Side-chain swaps in a minibinder modelled against NrdR

The target was the transcriptional repressor NrdR from Thiobacillus denitrificans.

Target sequence: MKCPFCGSLDTQVIDSRANEAGDAIRRRRRCAACDKRFTTWETAELRPPQIVKTNGTREDFSETKLREGFRRALHKRPVSTELVDAAVDRIRQRLLTLGEREVPAREVGELVMTELKKLDKIAYIRFASVYKSFKDPDDFRDVLEDLAQGPQAGDDPA

Starting binder sequence: GDFNENDTPEERILKRIFRRKLKDIYEEIFGEKPDPRIKKIIKLIVKVIPPDDHEDMLEIFRDFVIPLYKLNQ

A model of the two together, with the target as the first chain:
Amino acid sequence: MKCPFCGSLDTQVIDSRANEAGDAIRRRRRCAACDKRFTTWETAELRPPQIVKTNGTREDFSETKLREGFRRALHKRPVSTELVDAAVDRIRQRLLTLGEREVPAREVGELVMTELKKLDKIAYIRFASVYKSFKDPDDFRDVLEDLAQGPQAGDDPA
Amino acid sequence: GDFNENDTPEERILKRIFRRKLKDIYEEIFGEKPDPRIKKIIKLIVKVIPPDDHEDMLEIFRDFVIPLYKLNQ
């Protein structure tokens, strides 16, 4: 690593310690050229997966597009910007921790459904009708039964 | 079913009005009383949709649920 004081590449690690949580490594380094010491932190770099659309094309995950999707579903609904931002962040964190390079758009839609169910029942019903391509009144019955049980009701994690 | 024993008197009145409005939409379009399948959907709607959302849910019922029911008869 380049010395931040003199620009020499001749630097050495003299101590390494993980933090208590084990998710970062603190390294103490010494420059052989100027004899100064400095500390660096090593952490995991996580990147969100690409989204595979139903037509097979790939696009980068976009928080902006996700937020706009929530705003459309929540049009004229009494849900604050703060709640939408928190929902977007939860989905982003979920996608970051999957460890996958790609995720189907269907999976992102399921995460959106989970968040909308907590935020607003009307927006949830409207989004579900489009997202699941409802063809039968029993599809609405199923969504309403799910709402009657509350968030996360009855489904085990896969 | 579609009512909760913990509902206030005001909530019970609002739910009865809402249920009547849902049935009226069906009856206006089909000229008959709701069948058991649509009665179950109406019962669930009344159970889960809070009073502040009744008008938006009536719109969903009229514009989305009823047309799907028509196509699948």

All structures and effects described here came from comparing computed models of the complex, and none was measured.

With I41V and N72D, the models suggested that the binder might well hold the target less avidly than the starting design did. In binder helix 2, the smaller valine stayed against target R141 but traded P137 for F140. In helix 3, N72 had hydrogen-bonded to the backbone of target K135, whereas aspartate lost that bond and put a negative charge beside target D136. Binder R37 also lost its salt bridges to target D136 and D138. Either swap could have been responsible, and the starting design remained the template, the best design so far.

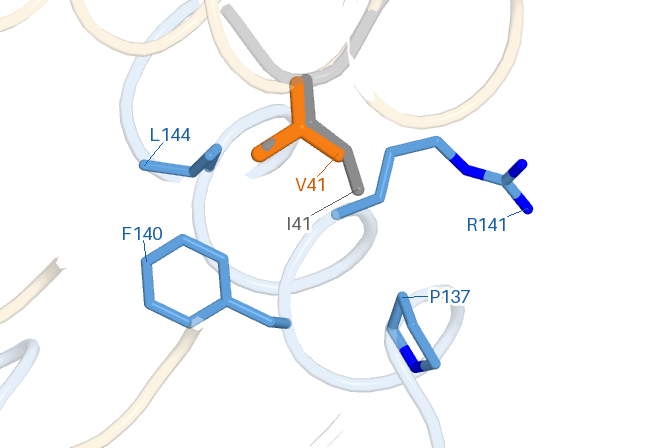
The I41V swap near target P137, F140, R141 and L144, with the old side chain gray, the new one orange and target residues blue. Dashes in these pictures mark polar contacts in a single prediction; some don't hold up in repeat predictions, and the text doesn't count them.

Pairing I41V with V46A had an unfavorable predicted effect on binding. V41 lay against target R141 and L144, giving up P137, while position 46, also in helix 2, made no lasting contact as either residue. Salt bridges disappeared between binder R37 and target D136 and D138, and between binder E59 and target R126, possibly outweighing new packing elsewhere.

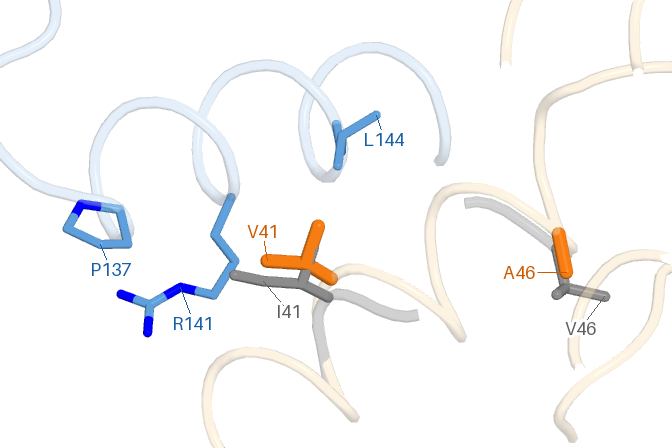
The I41V and V46A swaps, with target P137, R141 and L144.

After D56W and F64H, both in helix 3, the modelled interface was plausibly less stable. Tryptophan spread across target K76, R77, I122 and R126 but gave up the salt bridge from D56 to target R77. H64 reached target F140, where F64 had made no consistent contact, and binder K40 lost its contacts with target R141 and E145. An acid may suit the basic patch around target R77 better than a bulky ring, although the swaps were not separated.

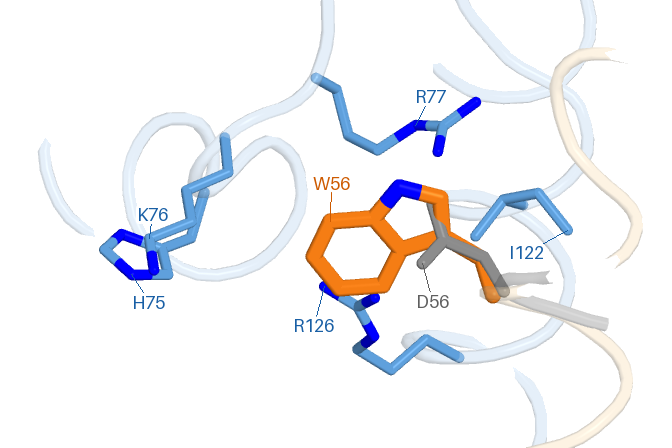
The D56W swap, with target H75, K76, R77, I122 and R126.

When K39L and I41V were made in helix 2, binding was predicted to be poorer. Neither residue at position 39 engaged the target steadily. V41 touched only target F140 in place of P137 and R141, and binder K40 lost its salt bridge to target E145, while binder V48 lost its backbone hydrogen bond to target K121. The recurrence of I41V in poorer variants, each time without its P137 contact, suggested that the shorter side chain fitted this template badly.

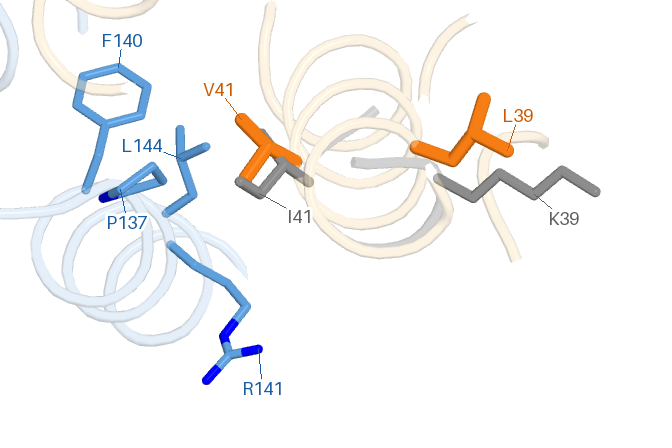
The I41V and K39L swaps, with target P137, F140, R141 and L144.

Once P50E and N72Q were applied, predicted binding went up. Position 50, in the loop between helices 2 and 3, only grazed target K121 as either proline or glutamate. Q72 preserved the hydrogen bond to the backbone of target K135 but no longer rested against D136 and P137. These contacts did not explain the gain, and neither swap could be credited alone. Both entered the template.

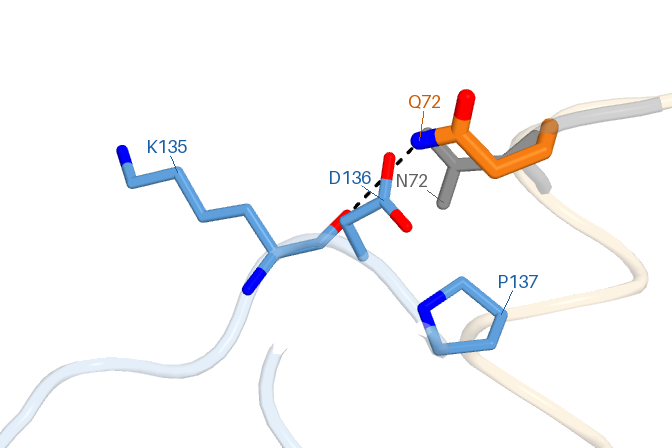
The N72Q swap, with target K135, D136 and P137.

With K40T and M57I, the modelled complex seemed about as tightly bound as the template. In helix 2, threonine still touched target R141, removing both a likely repulsion from that arginine and a salt bridge to target E145, changes that may have cancelled. In helix 3, isoleucine met target I122 as methionine had. Neither swap was kept.

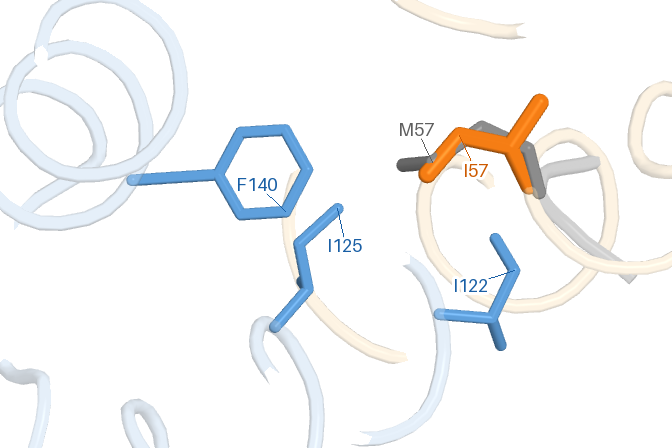
The M57I swap, with target I122, I125 and F140.

With P67K alone, the binder might well bind more avidly, according to the prediction. The proline in helix 3 had made no sustained target contact, whereas lysine hydrogen-bonded to the backbone of target F134. Proline lacks the backbone hydrogen that a regular helix needs, so its removal may also have let the helix settle better. Among other shifts, binder I38 reached target P137, and binder D56 replaced E59 as the salt-bridge partner of target R126. P67K was carried forward.

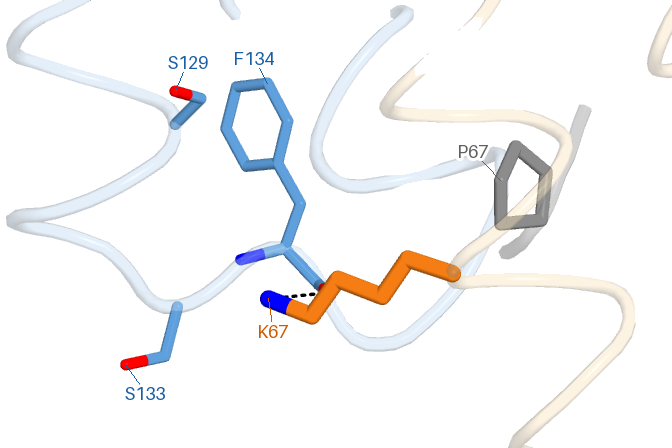
The P67K swap, with target S129, S133 and F134.

The computed effect of M57I and I60L on binding was essentially null. Both positions lie in helix 3 and faced a hydrophobic part of the target. I57 retained target I122 and I125 but lost F140, and L60 retained target I125 and R126 but lost I122. This surface apparently tolerated some reshaping of the nonpolar side chains covering it. The template was unchanged.

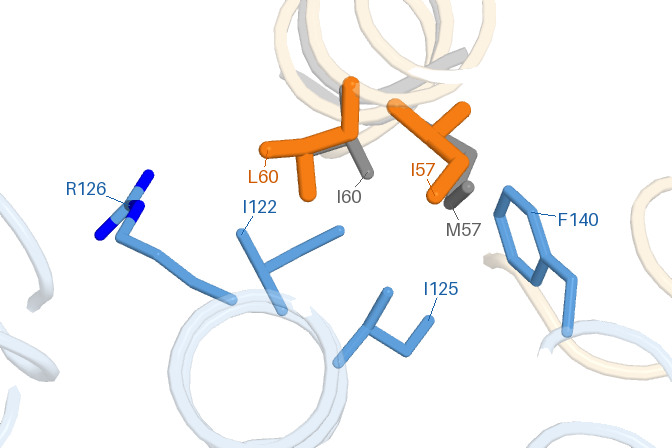
The I60L and M57I swaps, with target I122, I125, R126 and F140.

After E11V in helix 1 and K39L in helix 2, the predicted interface was plausibly as stable as before. Neither position had a persistent target partner before or after, which probably explains why removing their charges mattered little. New hydrogen bonds from binder N4 and N6 to target D156 brought no evident benefit, and the variant was set aside.

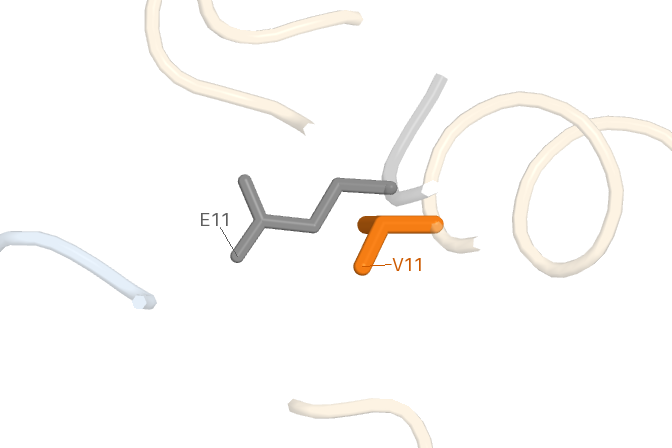
The E11V swap, with no target residue near enough to be drawn.

When F3Q and K67F were introduced, binding was expected to be comparable. Position 3, in the binder's N-terminal loop, formed no stable contact either way. Phenylalanine at 67 exchanged the hydrogen bond to target F134 for packing against F134 and K135. That bond thus appeared replaceable, and the earlier gain may have owed something to simply removing proline. The template kept F3 and K67.

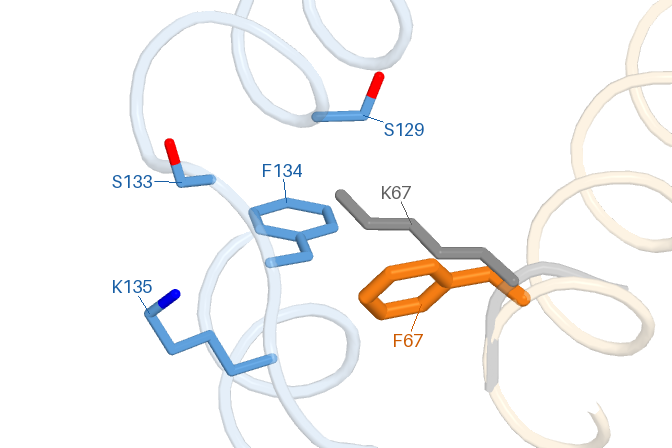
The K67F swap, with target S129, S133, F134 and K135.

When N4L and I41V were applied, predicted binding went down sharply. In the template, loop residue N4 had no regular target contact, while I41 sat against target P137, F140 and R141. The variant could not be placed reliably on the target, so there were no trustworthy new contacts to explain the drop or assign it to either swap. It was discarded.

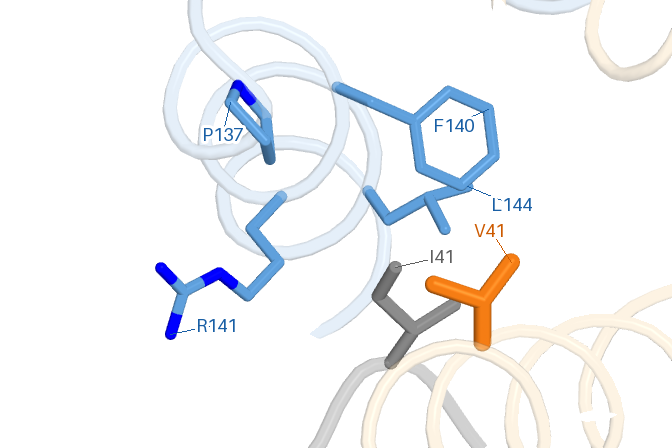
The I41V swap, with target P137, F140, R141 and L144.

With I41V and M57I, the complex seemed just as tightly bound in the model. Here valine preserved the contacts of isoleucine with target P137, F140 and R141. I57 stayed on target I122 and I125 but left F140, which binder I60 now reached, and binder R37 regained its salt bridge to target D138. Valine thus looked tolerable when it still reached P137, but the template stood.

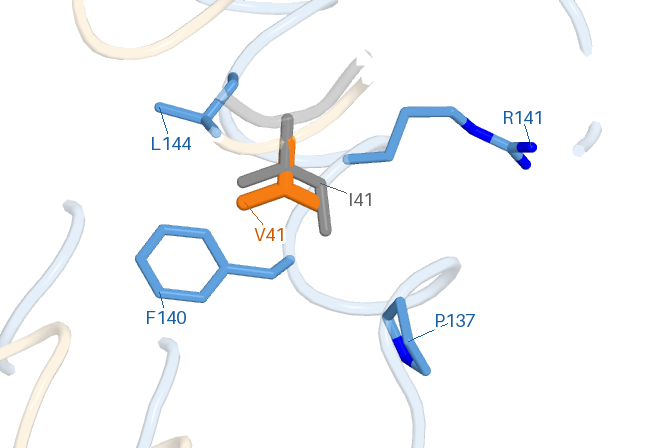
The I41V swap beside target P137, F140, R141 and L144.

Carrying I41V and the reversion Q72N, the binder was predicted to bind much as before. V41 again covered target P137, F140 and R141. By this stage Q72 had no dependable target contact, and asparagine restored none, suggesting that the choice of amide at the end of helix 3 mattered little in this template. Neither swap was adopted.

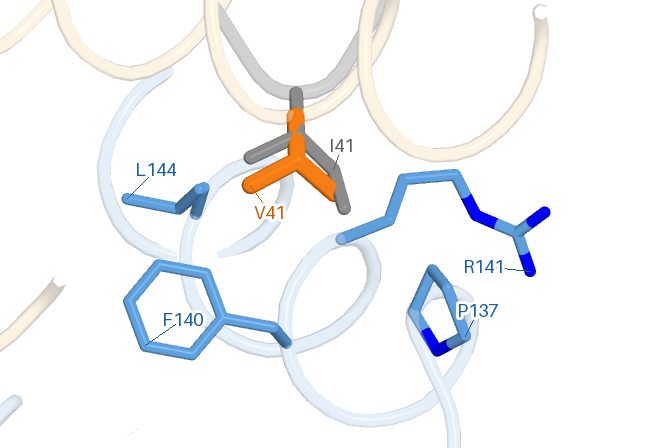
The I41V swap, shown with target P137, F140, R141 and L144.

For I41V with I60L, the predicted effect on binding was slightly favorable. Each new side chain kept its predecessor's partners: target P137, F140 and R141 for V41, and target I122, I125 and R126 for L60. Binder R37 recovered its salt bridge to target D138, while binder D56 lost its bridge to target R126. A subtly better fit was possible, but the contacts gave no clear reason, and both swaps had appeared in other pairings without benefit. The pair joined the template.

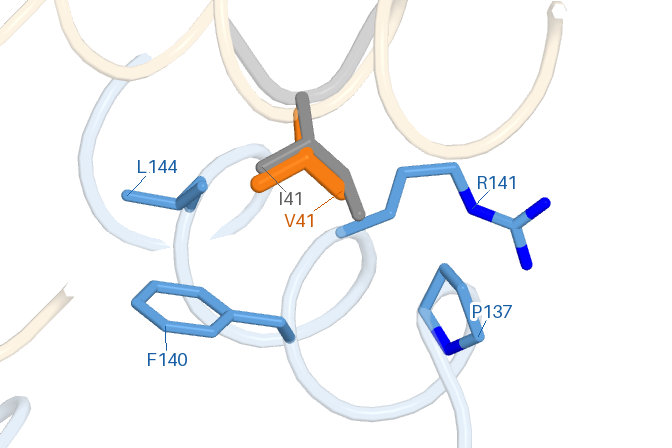
The I41V swap among target P137, F140, R141 and L144.

After L44H and V48M in helix 2, the computed interface was plausibly less stable. Histidine kept the contacts of leucine with target R141, L144 and E145 and added a hydrogen bond to E145. Methionine kept the backbone hydrogen bond to target K121 and extended from target A148 onto L144 and L147. Meanwhile, binder D56 and L60 lost touch with target I122. A polar ring against target L144, or extra bulk at binder position 48, may have cost more than the added contacts returned. Both swaps were dropped.

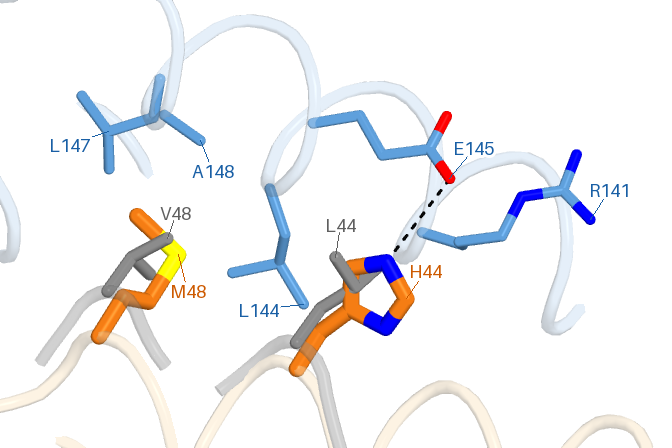
The V48M and L44H swaps, with target R141, L144, E145, L147 and A148.

When D53F and M57L were made in helix 3, predicted binding was poorer. Phenylalanine lay against target R77 and I122 but could not replace the salt bridge from D53 to R77. L57 held target I122 and lost F140. Because isoleucine at 57 had lost F140 without evident penalty, the missing charge pair seemed the likelier cause, though it was not isolated. A new salt bridge between binder E50 and target K121 did not rescue the variant, and the template was retained.

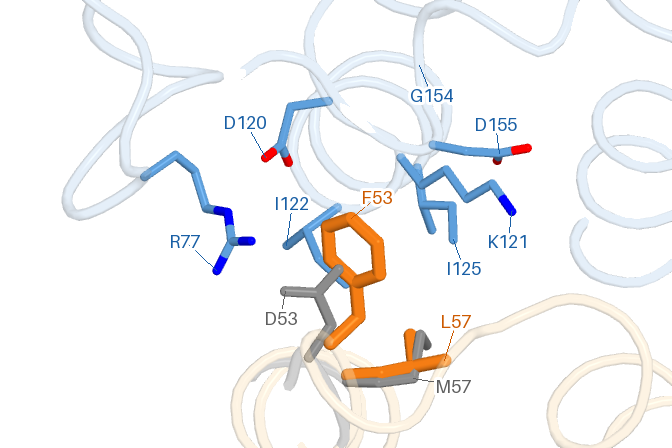
The D53F and M57L swaps, with target residues including R77, K121, I122 and I125.

The best design overall carried I41V, P50E, I60L, P67K and N72Q. It was predicted to bind far better than the starting design, and its interface was modelled with confidence.

Final binder sequence: GDFNENDTPEERILKRIFRRKLKDIYEEIFGEKPDPRIKKVIKLIVKVIEPDDHEDMLELFRDFVIKLYKLQQ

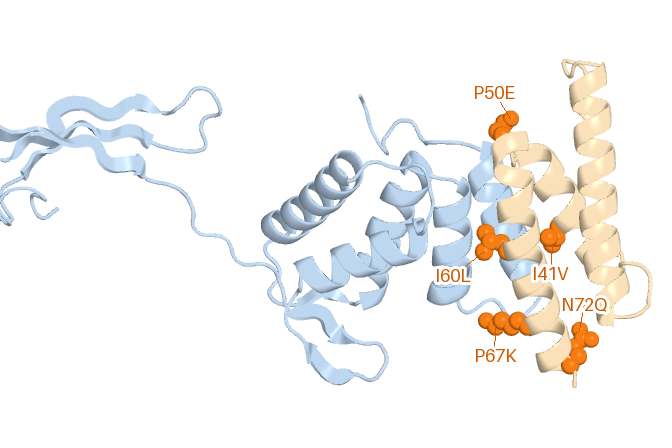
The whole final complex, with the target pale blue, the binder pale orange and side chains that differ from the start as orange spheres.

Taken together, the predictions favored a nonpolar binder face on helices 2 and 3, bordered by complementary charges. Binder I38, V41, L44, I45 and V48 covered the target helix from P137 to A148. Binder M57 and L60 met the patch around target I122, while binder F64, L68 and L71 lay along target F134 to F140. At the edges, the favored design set acids at 53 and 56 against target R77, and arginine at 37 against target D136 and D138. The only gain traced to a single swap came from replacing binder P67 with lysine beside target F134, where phenylalanine also appeared acceptable.

The predictions tolerated methionine or isoleucine at binder position 57 and isoleucine or leucine at 60, whereas valine at 41 depended on context and fared acceptably only where it still touched target P137. On the less certain evidence of paired swaps, they disfavored aromatic rings in place of the acids at 53 or 56, an acid at 72 beside target D136, and a polar residue at 44 combined with a larger one at 48.